# Side-chain substitutions in a nanobody against 6-carboxy-5,6,7,8-tetrahydropterin synthase

The target is 6-carboxy-5,6,7,8-tetrahydropterin synthase from Gemmatimonadota: MFLLNVKASYDSAHFLRNYKGRCENLHGHHYVVEAGLAFDDVGEGGMAFDFTDAKRHLRAIAGELDHRNINDLEPFTTLEPSAENQARWIFEEMQGRLGEMAQHLVYVRVWETPNQWAQYSLKPTW

The starting binder is a nanobody, numbered sequentially along its chain: QVQLQESGGGLVQAGGSLRLSCAASGNEFGANPKGWYRQAPGKEREFVAAITNRGYTNYADSVKGRFTISRDNAKNTVYLQMNSLKPEDTAVYYCASMVRDYWGQGTQVTVSS

This is the structural model for those sequences.
């Protein structure tokens, strides 16, 4: 089994509506987002999957968040824009954009800082 | 707990059209129907079409230009407009939420020559 990882980044602001503390006020982060895809075998040309398509889709999604207040974007107008919910939302966007290859998507991980991340996956990755 | 219900299948002559609908019971985030798969007898289930939260659409090559996926968020419903139907499109069509293991029960589409 092979695991392929692609990365993108976005600079965004947000605040949490139902939390008292620093996150209650508008603040910004440099987010790094990763998507992992798993394959049992390599395909034609000795590659399991062409990274270019997965990376292009992840970058397009990140670009829609970049330089934005996430609280202004659906579904985050009502859903808390935590790193956890961002990871799930990005996972679901990737599933649709990958189409037939969506079955290979294992996780999306959002680094809110270099030291902390939230991850969404359908199955445990540990 | 989340149920997806397909409707709109039936028997149609080649070249005809059908519109499939898929509605979710409930309104949990991530439970919305987002895609269609199909399974012909003796074959594996295959991807047909998907629509994302941002409205990005993806289609299998075999249906591009003939099928259109769309969404009505107010009704929590996804549609598949199938035009120029061929006998090869005969299958049970399933909608999916793309959240873990949520599939509808399927609706039969039969295209006669």
């Amino acid at each position: 089994m092979f695991l392929l990882n692609v990365k993108a980044s976005y600079d965004s602001a947000h605040f949490l509506r139902n939390y008292k503390g620093r996150c209650e006020n508008l603040h910004g982060h440099h987010y790094v987002v990763e998507a992992g895809l798993a394959f049992d075998d390599v395909g034609e040309g000795g590659m399991a999957f062409d990274f270019t398509d997965a990376k292009r889709h992840l970058r397009a999604i990140a670009g829609e968040l970049d330089h934005r207040n996430i609280n202004d974007l659906e579904p985050f107008t009502t859903l808390e824009p935590s790193a956890e919910n961002q990871a799930r939302w990005i996972f679901e966007e990737m599933q649709g954009r990958l189409g037939e290859m969506a079955q290979h998507l294992v996780y999306v991980r959002v680094w809110e800082t270099p030291n902390q991340w939230a991850q969404y996956s359908l199955k445990p990755t540990w | 707990q989340v149920q997806l219900q397909e409707s709109g299948g039936g028997l149609v002559q080649a070249g005809g059209s059908l519109r499939l609908s898929c509605a979710a019971s409930g309104n949990e985030f991530g439970a919305n129907p987002k895609g269609w798969y199909r399974q012909a007898p003796g074959k594996e289930r295959e991807f047909v079409a998907a629509i994302t939260n941002r409205g990005y659409t993806n289609y299998a090559d075999s249906v591009k230009g003939r099928f259109t996926i769309s969404r009505d968020n107010a009704k929590n419903t996804v549609y598949l407009q199938m035009n120029s139907l061929k006998p090869e499109d005969t299958a049970v069509y399933y909608c999916a939420s793309m959240v873990r293991d949520y599939w509808g029960q399927g609706t039969q589409v039969t295209v006669s020559s």

All structures and effects on binding described here are a computer model's estimates, presumably reasonable but not measured.

1. Met98Phe, in the binder's CDR3, is predicted to leave binding essentially unchanged. Both side chains lie against the target's Gln95, and the backbone hydrogen bond to that residue persists. The ring finds no additional partner, so the starting design remains the reference, the best design so far.

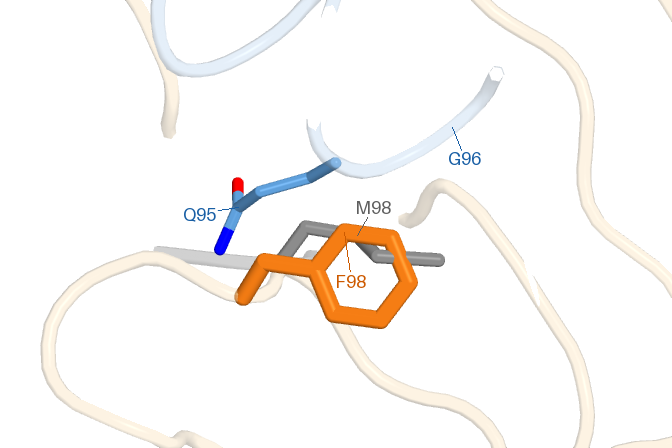
Met98Phe beside the target's Gln95 and Gly96, with the old side chain in gray, the new one in orange and target residues in blue. Throughout, dashed lines are the polar contacts of just the one model drawn; a bond that most other predictions lack is treated as absent in the text.

2. With Ala31Phe/Pro33Ala in CDR1, the modelled interface improves. Ala31 has no steady partner, whereas Phe31 reaches the target's Pro75, Leu79, Arg88 and Glu92. Ala33 grazes the target, and the binder's Asn32 now rests on Glu92. Covering nonpolar proline and leucine with a ring is a plausible source of the gain, although removing Pro33 may also let the loop settle. This variant becomes the reference.

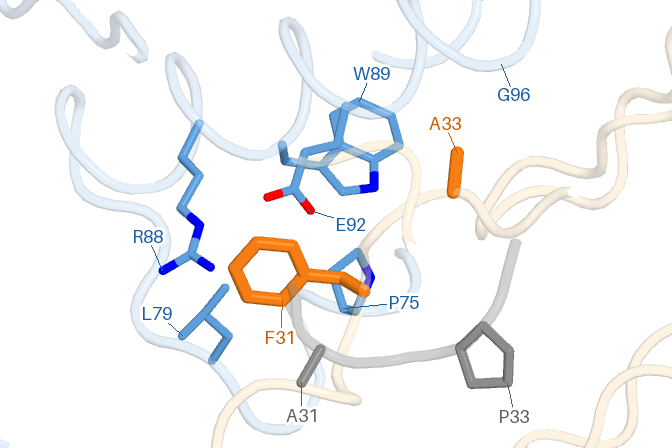
Ala31Phe/Pro33Ala near the target's Pro75, Leu79, Arg88 and Glu92, with the old binder laid onto the new pose.

3. Asn32Gly/Asn53Tyr/Met98Phe is predicted to stabilize the complex. In CDR2, Tyr53 trades the asparagine's hydrogen bond to the target's Trp89 for one to Glu74 and lies against Glu74 and Pro75, keeping its backbone bond to Glu93. Tyrosine suits such a mixed surface, with a hydroxyl for the carboxylate and a ring for the proline. Gly32 only brushes the target's Glu92, while Phe98 now reaches Ala102. The individual contributions are not separated, and all three substitutions are carried forward.

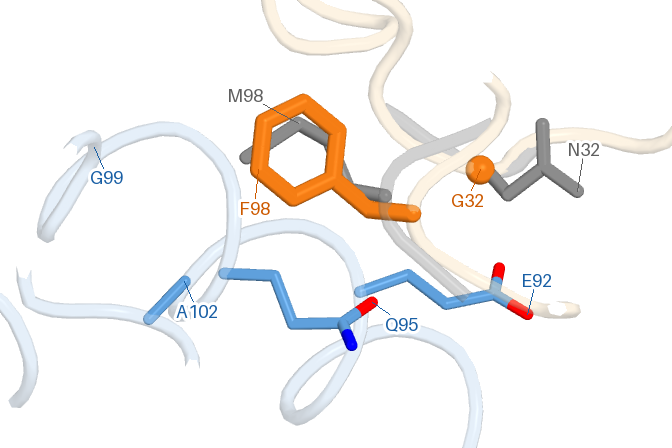
Met98Phe and Asn32Gly with the target's Glu92, Gln95, Gly99 and Ala102.

4. Tyr53Arg/Phe98Leu is predicted to impair binding severely. The variant cannot be placed on the target with confidence, so its contacts are unknown. It gives up the ring on the target's Glu74 and Pro75 along with the ring on Gln95 and Ala102, and either loss could matter. The reference stands.

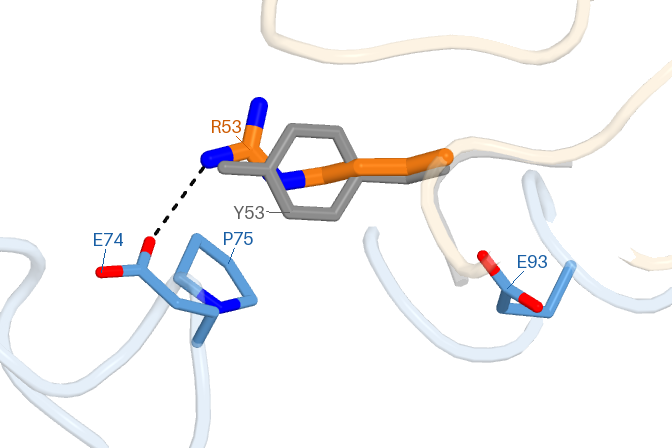
Tyr53Arg beside the target's Glu74, Pro75 and Glu93.

5. Under Phe31Ser/Tyr56Asn, the modelled interface deteriorates sharply. Ser31 hydrogen-bonds to the target's Glu92 but leaves Pro75 and Leu79. In CDR2, Asn56 hydrogen-bonds to the target's Arg97 but loses the tyrosine's contact with His57, and the binder's Arg54 no longer rests against Glu93. The new hydrogen bonds apparently cannot repay the lost aromatic packing, perhaps because these polar groups could bond just as well to water. Neither substitution is kept.

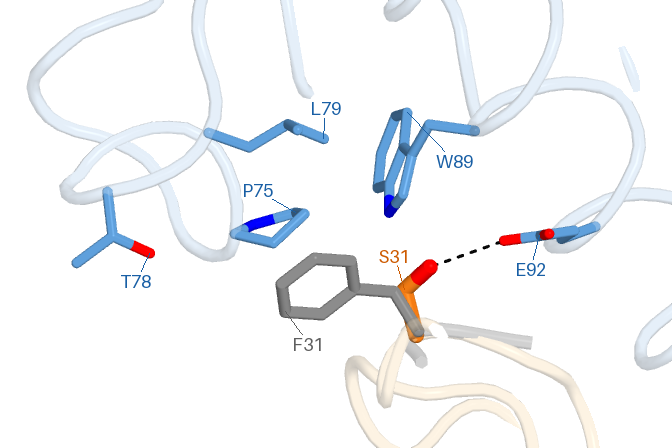
Phe31Ser with the target's Pro75, Leu79, Trp89 and Glu92.

6. Thr52Asn/Arg54Ala, both in CDR2, is predicted to destabilize the complex greatly, and no reliable pose emerges. In the reference, Thr52 hydrogen-bonds to the target's Glu93 and sits against Gly96. Arg54 forms a salt bridge with the target's Glu64, bonds to the backbone of Glu74 and lies along Trp89. Alanine can replace neither that charge nor that reach, which is a likely explanation, though Asn52 may contribute. The variant is dropped.

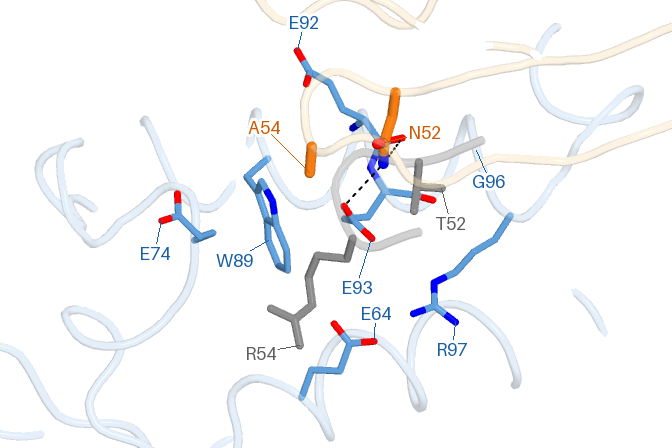
Thr52Asn/Arg54Ala among the target's Glu64, Glu74, Trp89, Glu93 and Gly96.

7. Ala33Lys/Thr52Arg/Arg54Tyr is predicted to weaken binding drastically, again without a trustworthy pose. Long, charged side chains replace two small ones that sit close to the target's Gly96, where they may not fit. Tyrosine at binder position 54 also cannot form the salt bridge to Glu64. Placing positive charges near the target's Glu92 and Glu93 is evidently not enough, and the reference is unchanged.

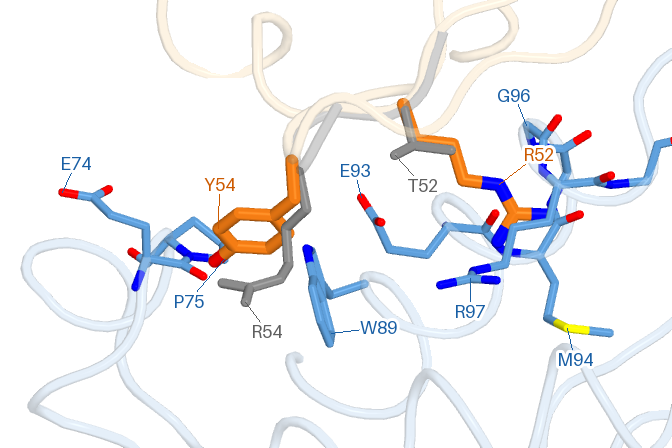
Arg54Tyr and Thr52Arg near the target's Glu74, Trp89, Glu93 and Gly96, with the variant laid onto the earlier design's pose.

8. For Tyr53Arg/Phe98Leu/Val99Arg, the modelled interface deteriorates drastically. This is variant 4 with an added arginine in CDR3, replacing a valine that rests on the target's Glu92. A salt bridge there is conceivable, but the binder still finds no convincing placement. Since the other two substitutions already have this effect, little can be learned about Arg99 itself, and none is retained.

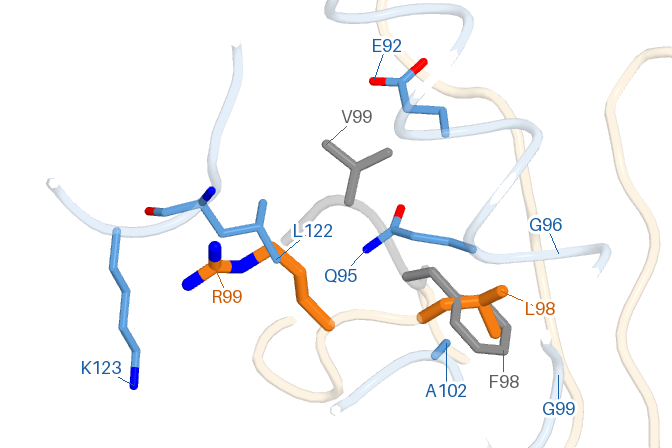
Val99Arg and Phe98Leu near the target's Glu92, Gln95, Ala102 and Leu122, with the variant laid onto the earlier design's pose.

9. Thr52Ala makes no appreciable difference to predicted binding. The side-chain hydrogen bond to the target's Glu93 disappears, but alanine still fits against Glu93 and Gly96, and the binder's Ala33 gains contact with Gln95. That bond therefore seems dispensable, or its loss is offset by the new contact. The reference keeps threonine.

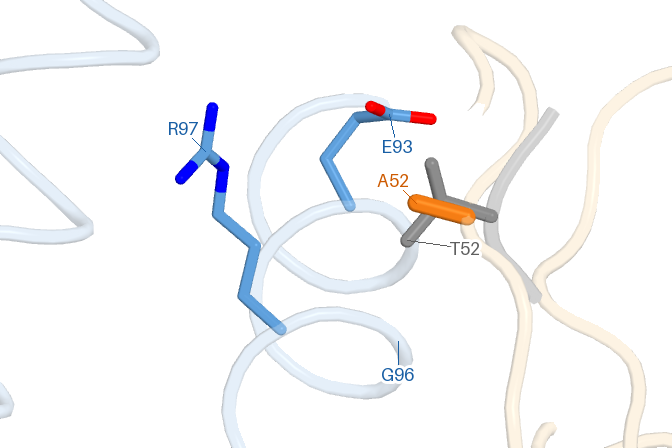
Thr52Ala beside the target's Glu93, Gly96 and Arg97.

10. Val99Ser is predicted to improve binding. Valine presses on the target's Glu92, whereas serine only skims Glu92, Gln95 and Leu122, so the contacts offer no clear explanation. A small hydroxyl-bearing side chain may be a better neighbor for a carboxylate than a branched hydrocarbon is. This variant becomes the reference.

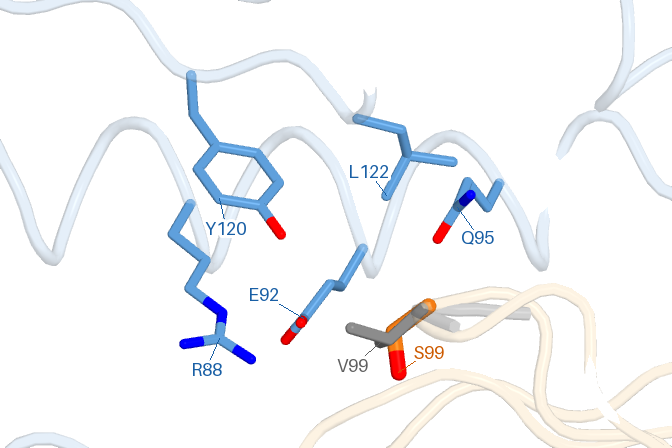
Val99Ser with the target's Arg88, Glu92, Gln95 and Leu122.

11. Tyr53Val is predicted to destabilize the complex severely. The backbone hydrogen bond to the target's Glu93 survives, but valine makes neither of the tyrosine's contacts with Glu74 and Pro75. This single substitution isolates the importance of the side chain at binder position 53. Being hydrophobic does not seem to suffice without the ring's reach and flat face, and Tyr53 stays.

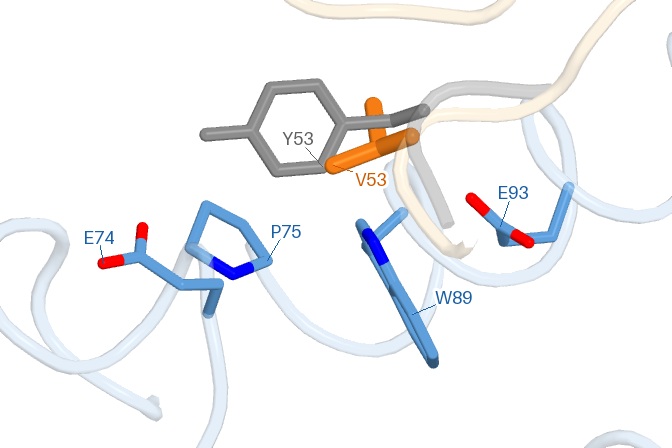
Tyr53Val beside the target's Glu74, Pro75, Trp89 and Glu93.

12. Thr52Ala, now made alongside Ser99, leaves the modelled interface about as good as before. As in variant 9, the hydrogen bond to the target's Glu93 goes, packing on Glu93 and Gly96 remains, and the binder's Ala33 meets Gln95. The repeat suggests that a compact fit matters more here than a hydroxyl group. The reference does not change.

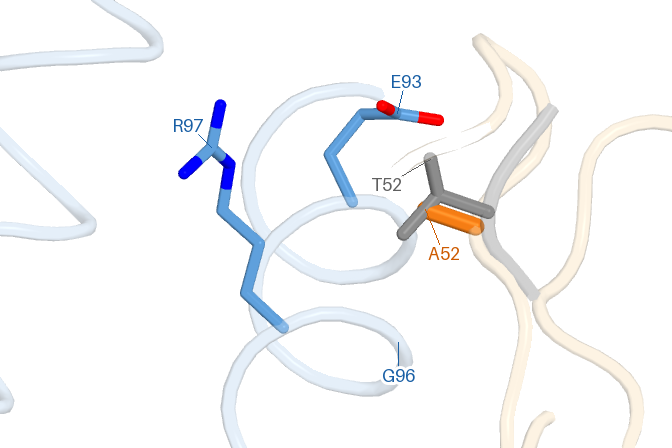
Thr52Ala with the target's Glu93, Gly96 and Arg97.

13. Lys34Arg/Tyr53Arg/Ser99Val is predicted to impair binding heavily. Binder position 34, in CDR1, has no steady partner before or after, and Val99 returns to the target's Glu92, undoing variant 10. Arg53 forms a salt bridge with the target's Glu74 but loses the packing on Glu74 and Pro75. Together with variants 4 and 11, this suggests that a charge pair is a poor replacement for the ring, although Val99 probably shares the cost. The variant is set aside.

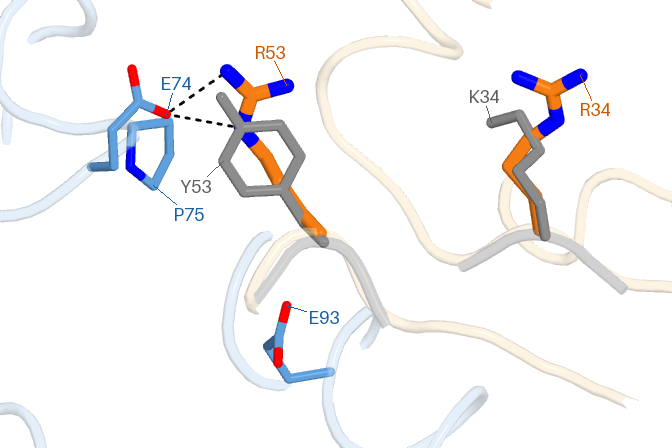
Tyr53Arg and Lys34Arg, with the target's Glu74, Pro75 and Glu93.

14. Glu28Ile/Phe29Asn/Gly30Pro/Asp101Gly has little net effect on predicted binding. Binder positions 28 and 30 in CDR1 and 101 in CDR3 make no lasting target contact in either form. Position 29 exchanges packing on the target's Arg88 for a hydrogen bond to Glu92. This ring thus appears more replaceable than Tyr53, though compensation among the substitutions is possible. The reference is retained.

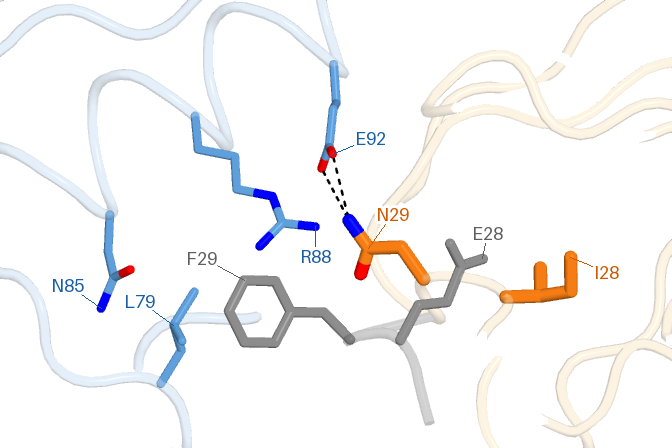
Phe29Asn and Glu28Ile, with the target's Leu79, Asn85, Arg88 and Glu92.

15. With Tyr56Ile, the modelled interface deteriorates. Isoleucine still lies against the target's Arg97 but misses His57, and the binder's Tyr53 loses its packing on Glu74. Asparagine also misses His57 in variant 5, so the longer aromatic side chain seems necessary to span both target residues, and it may help position the rest of CDR2. Tyr56 is kept.

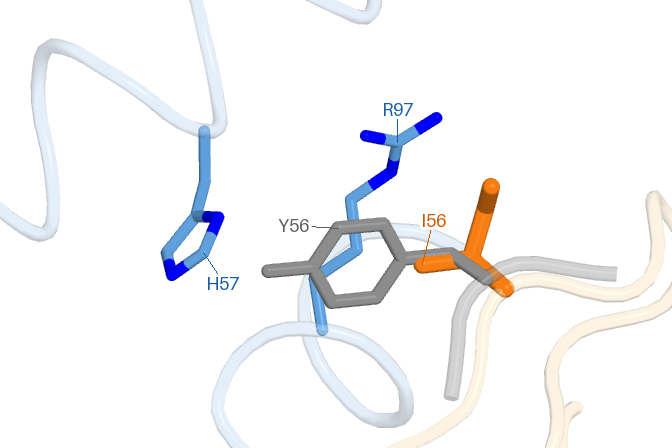
Tyr56Ile beside the target's His57 and Arg97.

16. Gly32Pro/Tyr53Ala/Asn58Tyr/Ser99Asp is predicted to destabilize the complex profoundly, leaving no dependable pose. Given variant 11, losing Tyr53 could be enough. In addition, Tyr58 removes the CDR2 amide that bonds to the backbone of the target's Arg97, Asp99 brings a negative charge near the target's Glu92, and proline restricts the CDR1 backbone. These possible costs cannot be separated, and the variant is discarded.

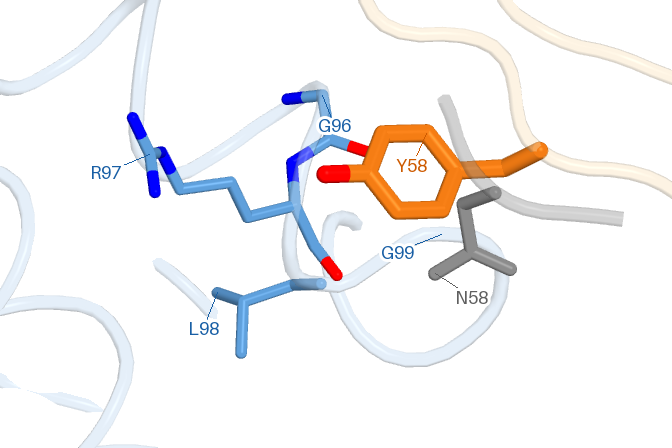
Asn58Tyr beside the target's Gly96, Arg97, Leu98 and Gly99.

17. For Glu28Ile/Lys34Arg/Thr52Ala/Arg100Asp, the modelled interface improves. Ile28 and Arg34 have no steady partners, while Asp100 in CDR3 just grazes the target's Arg88, where it may be better tolerated than a positive charge. Ala52 loses the threonine's hydrogen bond, a change that is neutral on its own.

Elsewhere, the binder's Ser99 and the backbone of Ala33 gain hydrogen bonds to the target's Glu92, and Ala33 meets Gln95. Meanwhile, Arg54 loses its packing on Glu93 and Phe98 its backbone bond to Gln95. The gain may come from this resettling around Glu92, but no single substitution can be credited. All four enter the reference.

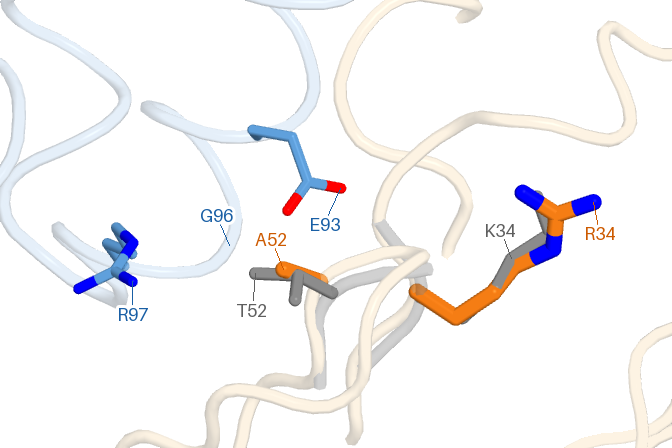
Thr52Ala and Lys34Arg, with the target's Glu93, Gly96 and Arg97.

18. Ile51Ser/Phe98Thr is predicted to bind about as well as the reference. Binder position 51, in CDR2, only brushes the target's Gly96 either way. Thr98 loses Ala102 and keeps just a light contact with Gln95. As in variant 1, the ring at position 98 seems to add little, which points further toward Tyr53Arg as the main cost in variant 4. Neither substitution is adopted.

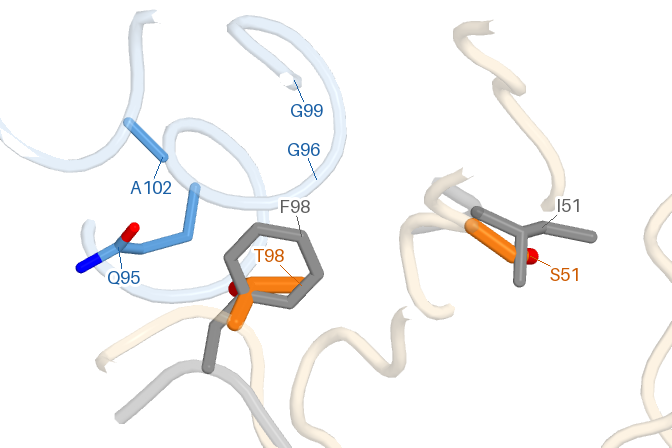
Phe98Thr and Ile51Ser with the target's Gln95, Gly96, Gly99 and Ala102.

19. Arg54Trp/Tyr56Arg/Ser99Arg is predicted to impair binding severely, and the binder's placement becomes uncertain. Tryptophan cannot form a salt bridge with the target's Glu64, Arg56 would bring a positive charge toward the target's Arg97, and Arg99 replaces the small serine bonded to Glu92. Any of these could contribute, and the reference stands.

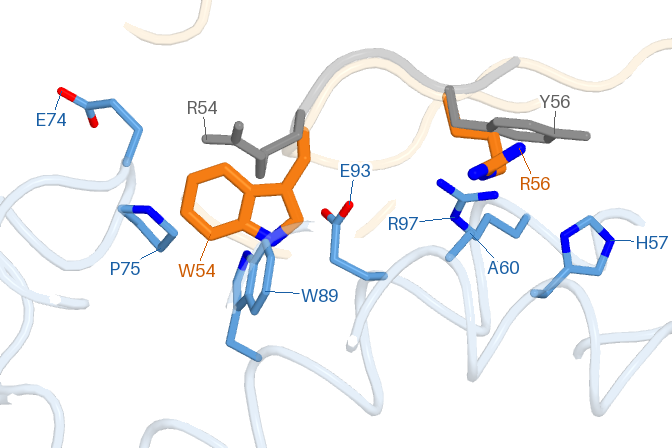
Arg54Trp and Tyr56Arg near the target's His57, Glu74, Trp89 and Arg97, with the variant laid onto the earlier design's pose.

The best design overall is variant 17, which has a confidently modelled interface and is predicted to bind far better than the starting nanobody: QVQLQESGGGLVQAGGSLRLSCAASGNIFGFGARGWYRQAPGKEREFVAAIAYRGYTNYADSVKGRFTISRDNAKNTVYLQMNSLKPEDTAVYYCASFSDDYWGQGTQVTVSS

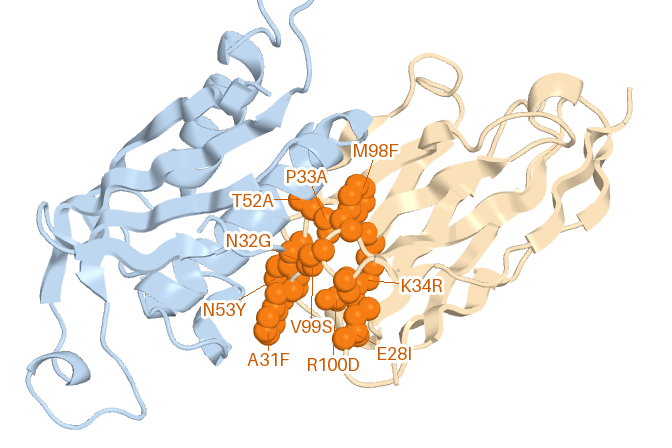
The whole final complex, with the target in pale blue, the binder in pale orange and side chains that differ from the start as orange spheres.

The predictions favor a binder whose CDR2 carries much of the interface. Single substitutions support tyrosine at position 53, against the target's Glu74 and Pro75, and at position 56, across His57 and Arg97. Arginine is favored at position 54, bridging to the target's Glu64 and lying along Trp89, as is phenylalanine at CDR1 position 31, covering Pro75 and Leu79. The evidence for these last two comes only from combined substitutions.

Between these large side chains, the predictions favor small ones: alanine at binder position 33, alanine or threonine at 52 against the target's Glu93 and Gly96, and serine at 99 beside Glu92. The binder's Asn58, bonded to the backbone of the target's Arg97, and framework Phe47, against the target's Gly99 and Glu100, persist from the start without being tested individually. Binder positions 29, 51 and 98 appear more tolerant.

The predictions argue against trading the rings at binder positions 31, 53 and 56 for shorter side chains, removing the charge at 54, or crowding 33 and 52. Although this surface is rich in glutamates, no variant that places a new arginine at 52, 53, 56 or 99 fares well. The modelled complex favors close aromatic packing, with small residues where space is tight, over extra salt bridges or hydrogen bonds gained at the expense of that fit.